# A nanobody against a putative pre-16S rRNA nuclease

The nanobody covered a patch of β-strands on the putative pre-16S rRNA nuclease from a Phycisphaerae bacterium, together with neighbouring loops and the edge of a helix. Exposed hydrophobic side chains filled the middle of this surface, and charged ones lay around it. Every structure and binding outcome described here was computed rather than measured.

Target sequence: MPRIIAIDYGTKRIGLAVGDAALRIAMPWDVLDARNDPAADAQTVWDHLRRSGDPVETLVVGLPLNMDGTEGPQAQLVRTFGQALAELSSRPVEYVDERLSSFHAEQKFRPPGKSRNQKSRKPNRPLDAVAAAVILDAYFRQE

Starting nanobody: QVQLQESGGGLVQPGGSLRLSCAASGTLVSESLMGWYRQAPGKERELVASISHKDFTYYAESVEGRFTISRDNVKNTLYLQMNSLKPEDTAMYYCRDVFTDSWGQGTQVTVSS

Backbone model:
């Protein structure tokens, strides 16, 4: 079944989530290290996706807009990443406004662990994969 | 060829416990995104819990705190420990390897007084 992949792109870490159009269920998947180089990071993501199995139908990238809806430096960095990824994959890349998250979605995708009250400050925290799942859930809701 | 076989379903009273197993072959549960799904009669199939190769877990709100997903990489088997079962948990339960889109045949869980 073709996959829809959501990406929470950052300069240090990249969160990944997966789902499909038929079930419209987003699942936190993985966190990759970033190199603060959008073109290299796009290659890293694409290589990871190619190794993981089923074809990718659509790539969904979270777009971190300012509170007033304008694009700042981080949003431009994300668009540079998304452009490189679209070129590498030859797949549609769509952007989702990260302000579309909801309290329900954030509770639904709480980080792994034995206790919800447990807090982690370690690198590669699963929060980036959860953020990607929230992005994908928002994408499914706007369709 | 990927094959998934669920077991451990049955009839249980409210408040009881069951442990579901999903034996896998042709894939490694340690390297994939694995999920438990359920479908009650007349309802859409829903994700119950998932576990990634990095042990990132997800639980549906309706089961959080009561169900635990885990795996045994040596036996290549996925588990769902279901505690404090409610009549609303009655459904056919399915194991899935998400990346190969492979499903088991399902195991029935019935919670009835």
């Amino acid at each position: 079944m073709p996959r829809i992949i959501a990406i929470d792109y950052g300069t240090k870490r990249i969160g990944l989530a997966v789902g499909d159009a038929a079930l419209r269920i987003a699942m936190p998947w993985d966190v990759l290290d970033a190199r603060n180089d959008p073109a290299a990071d796009a290659q890293t993501v694409w290589d990871h996706l190619r190794r993981s199995g089923d074809p990718v139908e659509t790539l969904v990238v979270g777009l971190p807009l300012n509170m007033d809806g304008t694009e700042g430096p981080q949003a431009q960095l994300v668009r540079t990443f998304g452009q490189a990824l679209a070129e590498l994959s030859s797949r549609p890349v769509e952007y989702v406004d990260e302000r579309l998250s909801s309290f329900h979605a954030e509770q639904k995708f709480r980080p792994p662990g034995k206790s919800r009250n447990q807090k982690s400050r370690k690198p590669n925290r699963p929060l980036d994969a959860v953020a990607a799942a929230v992005i994908l859930d928002a994408y499914f809701r706007q369709e | 060829q990927v094959q998934l076989q669920e077991s451990g379903g049955g009839l249980v009273q409210p408040g009881g416990s069951l442990r579901l197993s999903c034996a896998a072959s042709g894939t490694l549960v340690s390297e994939s995104l694995m999920g438990w799904y359920r479908q009650a009669p007349g309802k859409e199939r829903e994700l119950v819990a998932s576990i990634s190769h990095k042990d990132f877990t997800y639980y549906a709100e309706s089961v959080e705190g009561r169900f635990t997903i885990s795996r045994d990489n040596v036996k290549n088997t996925l588990y769902l420990q279901m505690n404090s079962l409610k009549p609303e948990d009655t459904a056919m339960y399915y194991c899935r390897d998400v990346f190969t889109d492979s499903w088991g045949q399902g195991t029935q869980v019935t919670v009835s007084s």

At the start, binder L33, L47, S50 and V98 surrounded target M27. In CDR2, H53, K54 and F56 gathered at target D30, while R96 in CDR3 formed a salt bridge with target D20. A script chose the substitutions, and each candidate was built on and compared with the template, meaning the best design so far.

## The margins of CDR2 and CDR3

The first candidate, D55N, left predicted affinity about the same. Neither aspartate nor asparagine at this CDR2 position held a steady contact with the target, so removing the charge apparently disturbed little. The starting design remained the template.

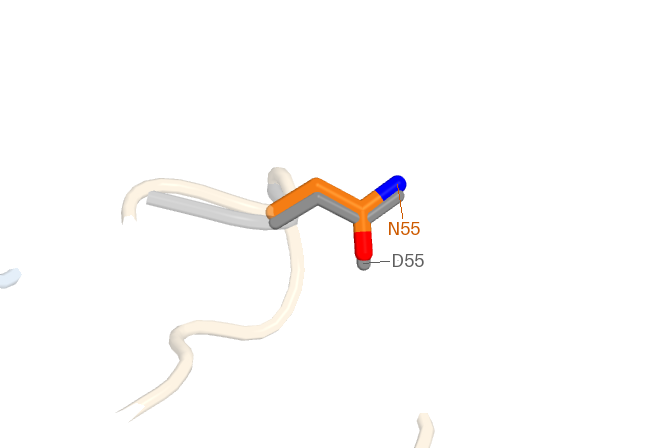
Binder D55N is shown with the old side chain gray and the new one orange; target residues, blue in close-ups, were too distant to be drawn here. Each close-up shows one of several predicted models, with close polar atoms joined by dashes; the text goes by what most predictions agree on, which may be fewer bonds.

D101L, in CDR3, was inferior by the score. Leucine rested against target M1, which the aspartate had only grazed, but binder Y58 lost its contact with target K108. Extra hydrophobic contact at the target's N-terminus brought no net benefit.

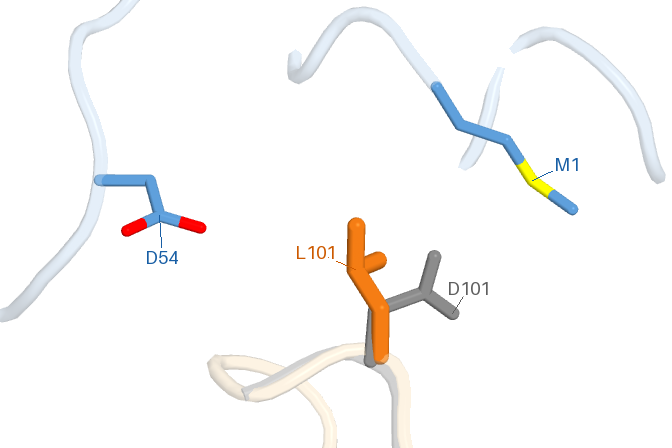
Binder D101L is shown with target M1 and D54.

Pairing H53N with F56L in CDR2 made no appreciable difference to the score. H53 had hydrogen-bonded to target D30, whereas asparagine merely brushed target W29. F56 had lain against target D30, V31, P126 and A129, while leucine met P28 and P126. The nanobody shifted, perhaps compensating for the lost contacts, and the pair was not kept.

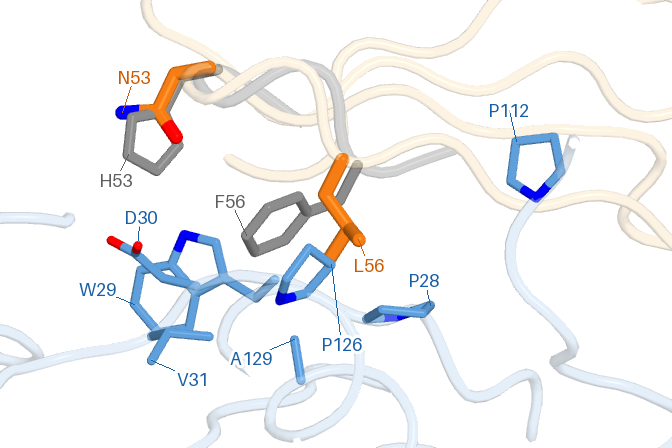
Binder H53N and F56L appear among target P28, W29, D30, V31, P126 and A129.

## Around target M27 and the flanking loops

With S50Y, predicted affinity was far lower. The small CDR2 serine had sat directly against target M27, and the tyrosine variant could not be placed reliably on the target. The likely explanation was a lack of room for an aromatic ring in the middle of the interface.

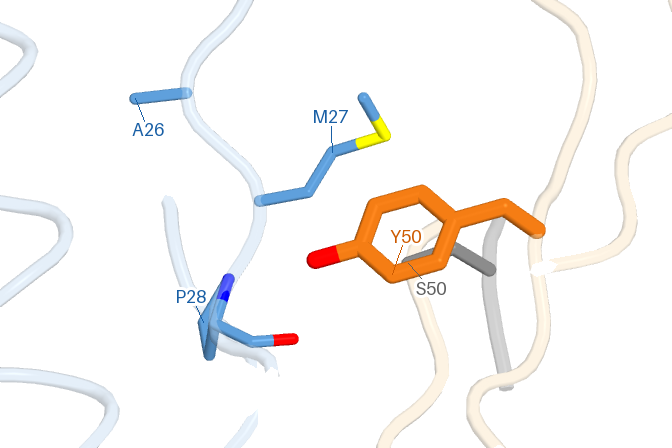
Binder S50Y is shown beside target A26, M27 and P28.

A candidate carrying Y58D and Y59M scored about level with the template and was set aside. In a shifted pose, CDR2 position 58 exchanged target K108 and F109 for contact with P28 and a salt bridge to R125. Position 59 lost its faint touch on target K108, and binder L33 reached target V18. The gains and losses may have cancelled.

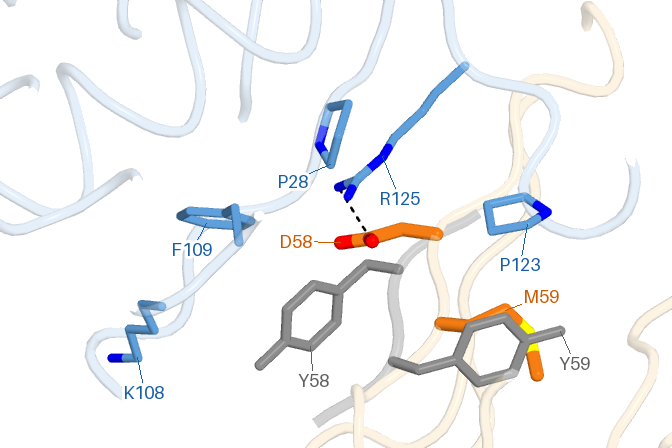
Binder Y58D and Y59M appear with target P28, K108, F109 and R125.

Y59L together with D101S also left predicted affinity essentially unchanged, and the template stood. Leucine skimmed target K108 as tyrosine had, while serine traded a marginal contact with target M1 for a hydrogen bond to target D54. Neither original side chain seemed essential.

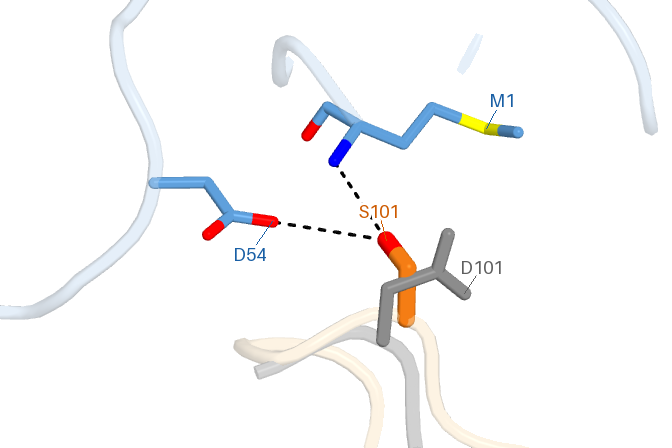
Binder D101S is shown with target M1 and D54.

The combination of S50D and T100N was far inferior by the score. Position 50 still touched target M27, and CDR3 position 100 stayed at the fringe of target D54. Binder H53 lost its packing against target D30, binder Y58 left target K108, and binder D101 came near the like charge of target D20. Burying a carboxylate against methionine was a plausible cause, although S50D was not tested alone.

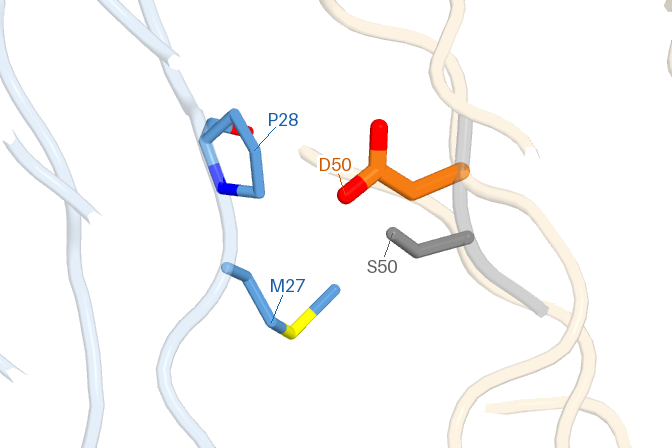
Binder S50D is shown next to target M27 and P28.

Predicted affinity was also far lower for F56D with V98E, and no dependable binding pose emerged. Binder F56 had covered a largely nonpolar patch including target V31, P126 and A129, and binder V98 had touched target M27. Both substitutions put charge where shedding water would probably be costly, but their effects could not be separated.

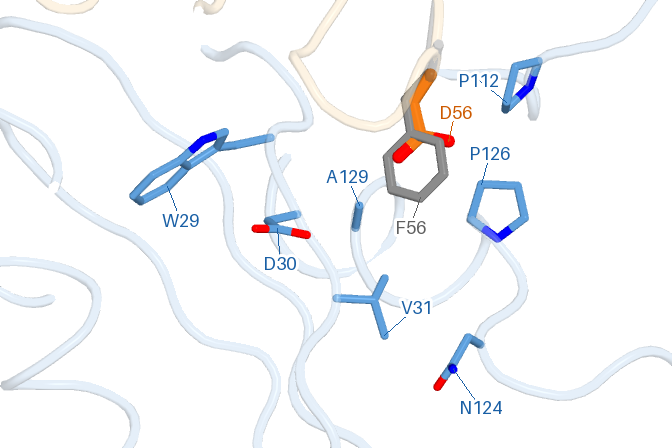
Binder F56D, laid onto the template's pose, appears with target D30, V31, P126 and A129.

## Beside target P28 and W29

S52I, in CDR2, proved far inferior by the score. Serine had only just reached target W29, whereas isoleucine pressed against both P28 and W29. The pose moved, and binder K54 lost its packing and salt bridge with target D30 and its hydrogen bond to the backbone of target V31. Binder V98 gained target V18, but binder D101 approached the acidic target D20. The branched side chain appeared to lever CDR2 away from its polar partners.

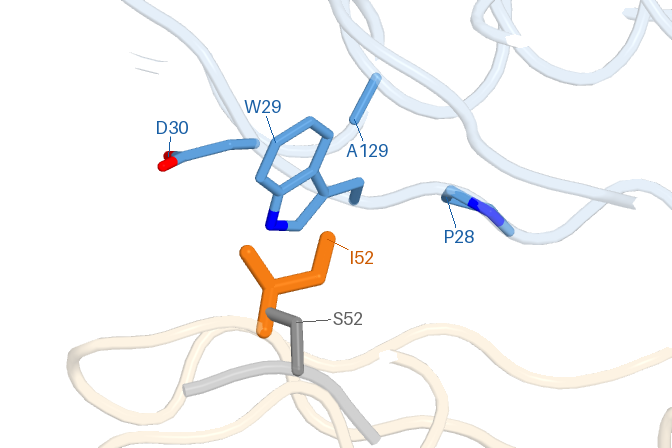
Binder S52I is shown with target P28, W29, D30 and A129.

Y58S gave higher predicted affinity and became the template. Tyrosine had leaned on target K108 and F109; serine kept F109 and met P28. Binder F56 also gained target P28, and binder L33 gained target V18. Removing the ring may have let the nanobody settle closer. The earlier Y58D candidate had made some of these contacts without benefit, so its charge or the accompanying Y59M may have offset the advantage of a smaller residue.

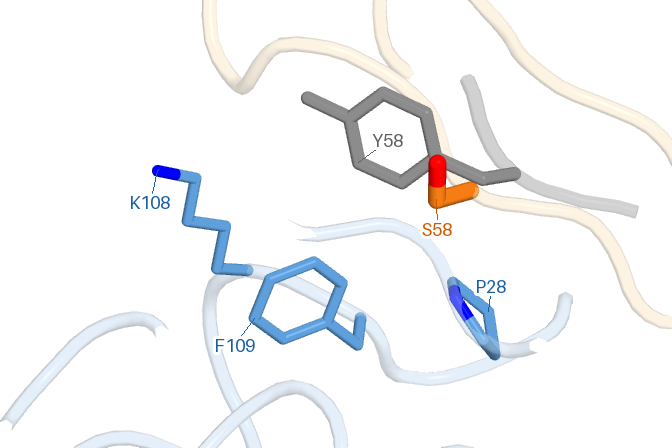
Binder Y58S appears with target P28, K108 and F109.

On this template, L33M with D101L was inferior by the score. The CDR1 methionine retained leucine's contacts with target V18 and M27 and added W29, while position 101 lay against target M1 before and after. These contacts did not explain the decline. D101L had been unfavourable alone, so L33M could not be assigned the blame.

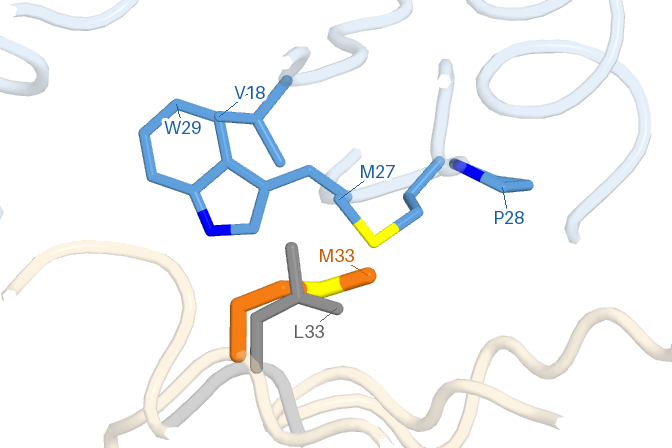
Binder L33M is shown among target V18, M27, P28 and W29.

The CDR3 substitution F99L made predicted affinity far higher and was carried forward. Phenylalanine had contacted target V18 and W29; leucine kept W29 and formed a backbone-to-backbone hydrogen bond with target D54. Elsewhere, binder L33 gained target W29, binder F56 exchanged target W29 and D30 for V130, and binder E64 formed a salt bridge with target R110. The smaller hydrophobic side chain probably allowed a better fit across the interface, since the changes reached well beyond its own site.

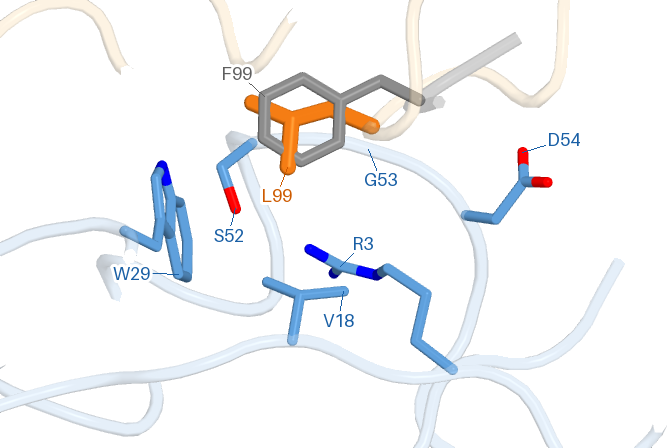
Binder F99L appears with target R3, V18, W29 and D54.

## The charged rim and neighbouring hydrophobic contacts

Y59D combined with V98R was superior by the score, and both entered the template. Position 59 kept its backbone hydrogen bond to target K108, while aspartate replaced tyrosine's packing against target R110 with salt bridges to R110 and R116. At position 98, valine had touched only target M27. Arginine preserved that contact, extended along target R3, V18 and D20, hydrogen-bonded to the backbone of target M1 and P2, and formed salt bridges with target D20 and D54.

Binder Y37 also gained target I25, although binder E64 lost its bridge to target R110. Each new charge complemented its surroundings, and arginine's aliphatic stem could plausibly stand in for valine. Neither substitution was tested alone, so the credit belonged to the pair.

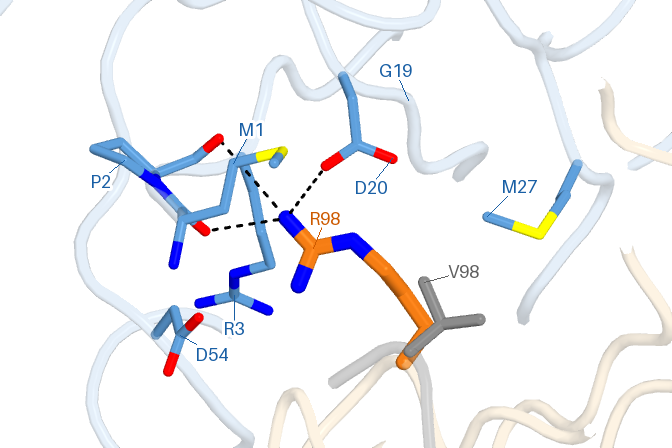
Binder V98R is shown with target M1, P2, R3, D20, M27 and D54.

L99M scored about the same as the template and was not adopted. Methionine lay against target W29 just as leucine had, while binder R98 lost contact with target V18. Either aliphatic side chain seemed to suit this position.

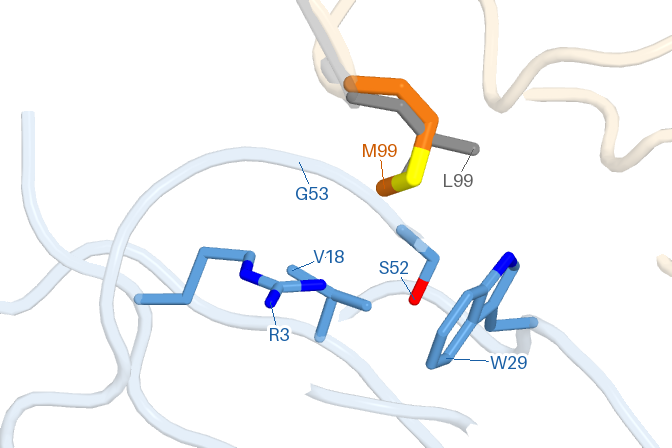
Binder L99M appears near target R3, V18 and W29.

For L33F with F56I, predicted affinity was far lower, and the complex could not be modelled with confidence. Binder L33 had nestled among target V18, M27 and W29, where a ring may have been too bulky. Binder F56 had spanned target P28, V31, P111, P112, A129 and V130, which isoleucine might cover poorly. Either change could have been responsible, although leucine at 56 had been tolerated in an earlier pair.

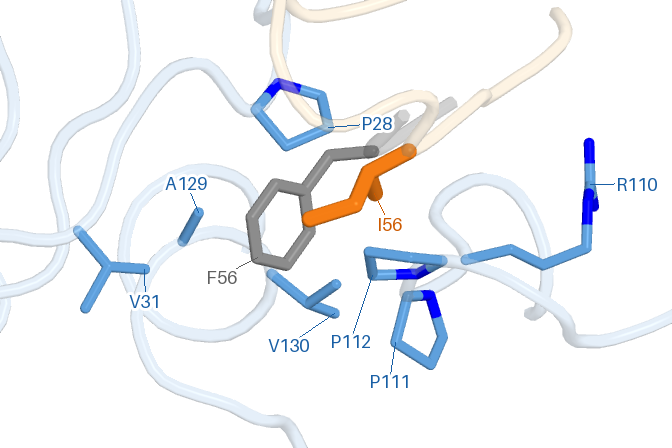
Binder F56I, laid onto the template's pose, is shown with target P28, V31, P111, P112, A129 and V130.

D55F was far inferior by the score. In this template, binder D55 rested against target P112, and with phenylalanine no trustworthy pose was found. Asparagine had been tolerated here, suggesting a problem of bulk or hydrophobicity more than lost charge, though that comparison predated the P112 contact.

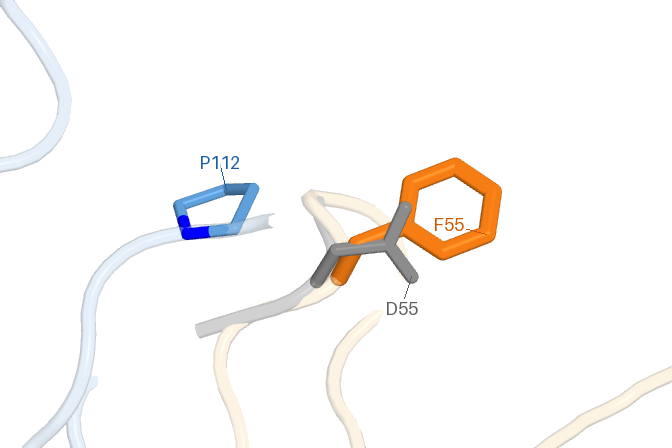
Binder D55F is shown beside target P112.

R96K, in CDR3, resulted in lower predicted affinity. Lysine maintained the salt bridge to target D20, but binder R98 lost both its packing and its salt bridge with that residue. The broad guanidinium group of R96 may have supported an arrangement in which both arginines could engage the same aspartate.

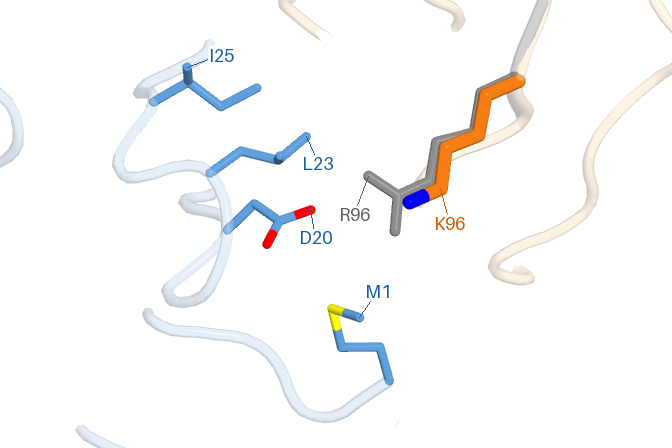
Binder R96K appears with target M1, D20, L23 and I25.

## The whole interface

The best design carried Y58S, Y59D, V98R and F99L. Its predicted affinity was far higher than that of the starting nanobody, and its interface was modelled with confidence.

Final nanobody: QVQLQESGGGLVQPGGSLRLSCAASGTLVSESLMGWYRQAPGKERELVASISHKDFTSDAESVEGRFTISRDNVKNTLYLQMNSLKPEDTAMYYCRDRLTDSWGQGTQVTVSS

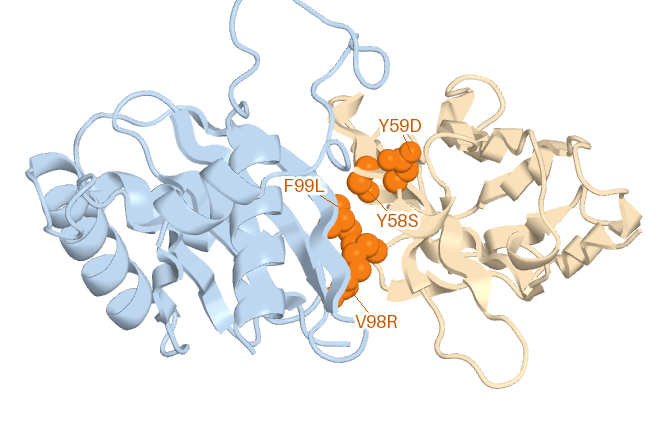
The final complex is shown with the target pale blue, the binder pale orange and the side chains of Y58S, Y59D, V98R and F99L as orange spheres.

The predictions favoured a snug, largely hydrophobic centre, with binder L33, Y37 and L47 covering target V18, L23, I25, M27 and W29, and binder F56 spread over the adjoining prolines and helix. At binder position 99, leucine or methionine suited target W29 better than phenylalanine. In CDR2, small, uncharged serines were preferred at 50, 52 and 58.

Around that centre, the models favoured complementary polar groups: arginines at binder 96 and 98 facing target D20, with R98 also reaching target D54, and an aspartate at binder 59 facing target R110 and R116. The evidence for R98 and D59 was joint. Binder H53 and K54 engaged target D30, while the backbone at binder 57 and 59 paired with target R110 and K108.

The predictions argued against bulky side chains at binder 50, 52 and 55, leucine at 101 and lysine at 96. Less certainly, because they came only in pairs, they disfavoured acids at binder 50, 56 and 98, and L33F combined with F56I. On this surface, a modelled gain in local contact counted for little when it displaced the neighbouring interactions.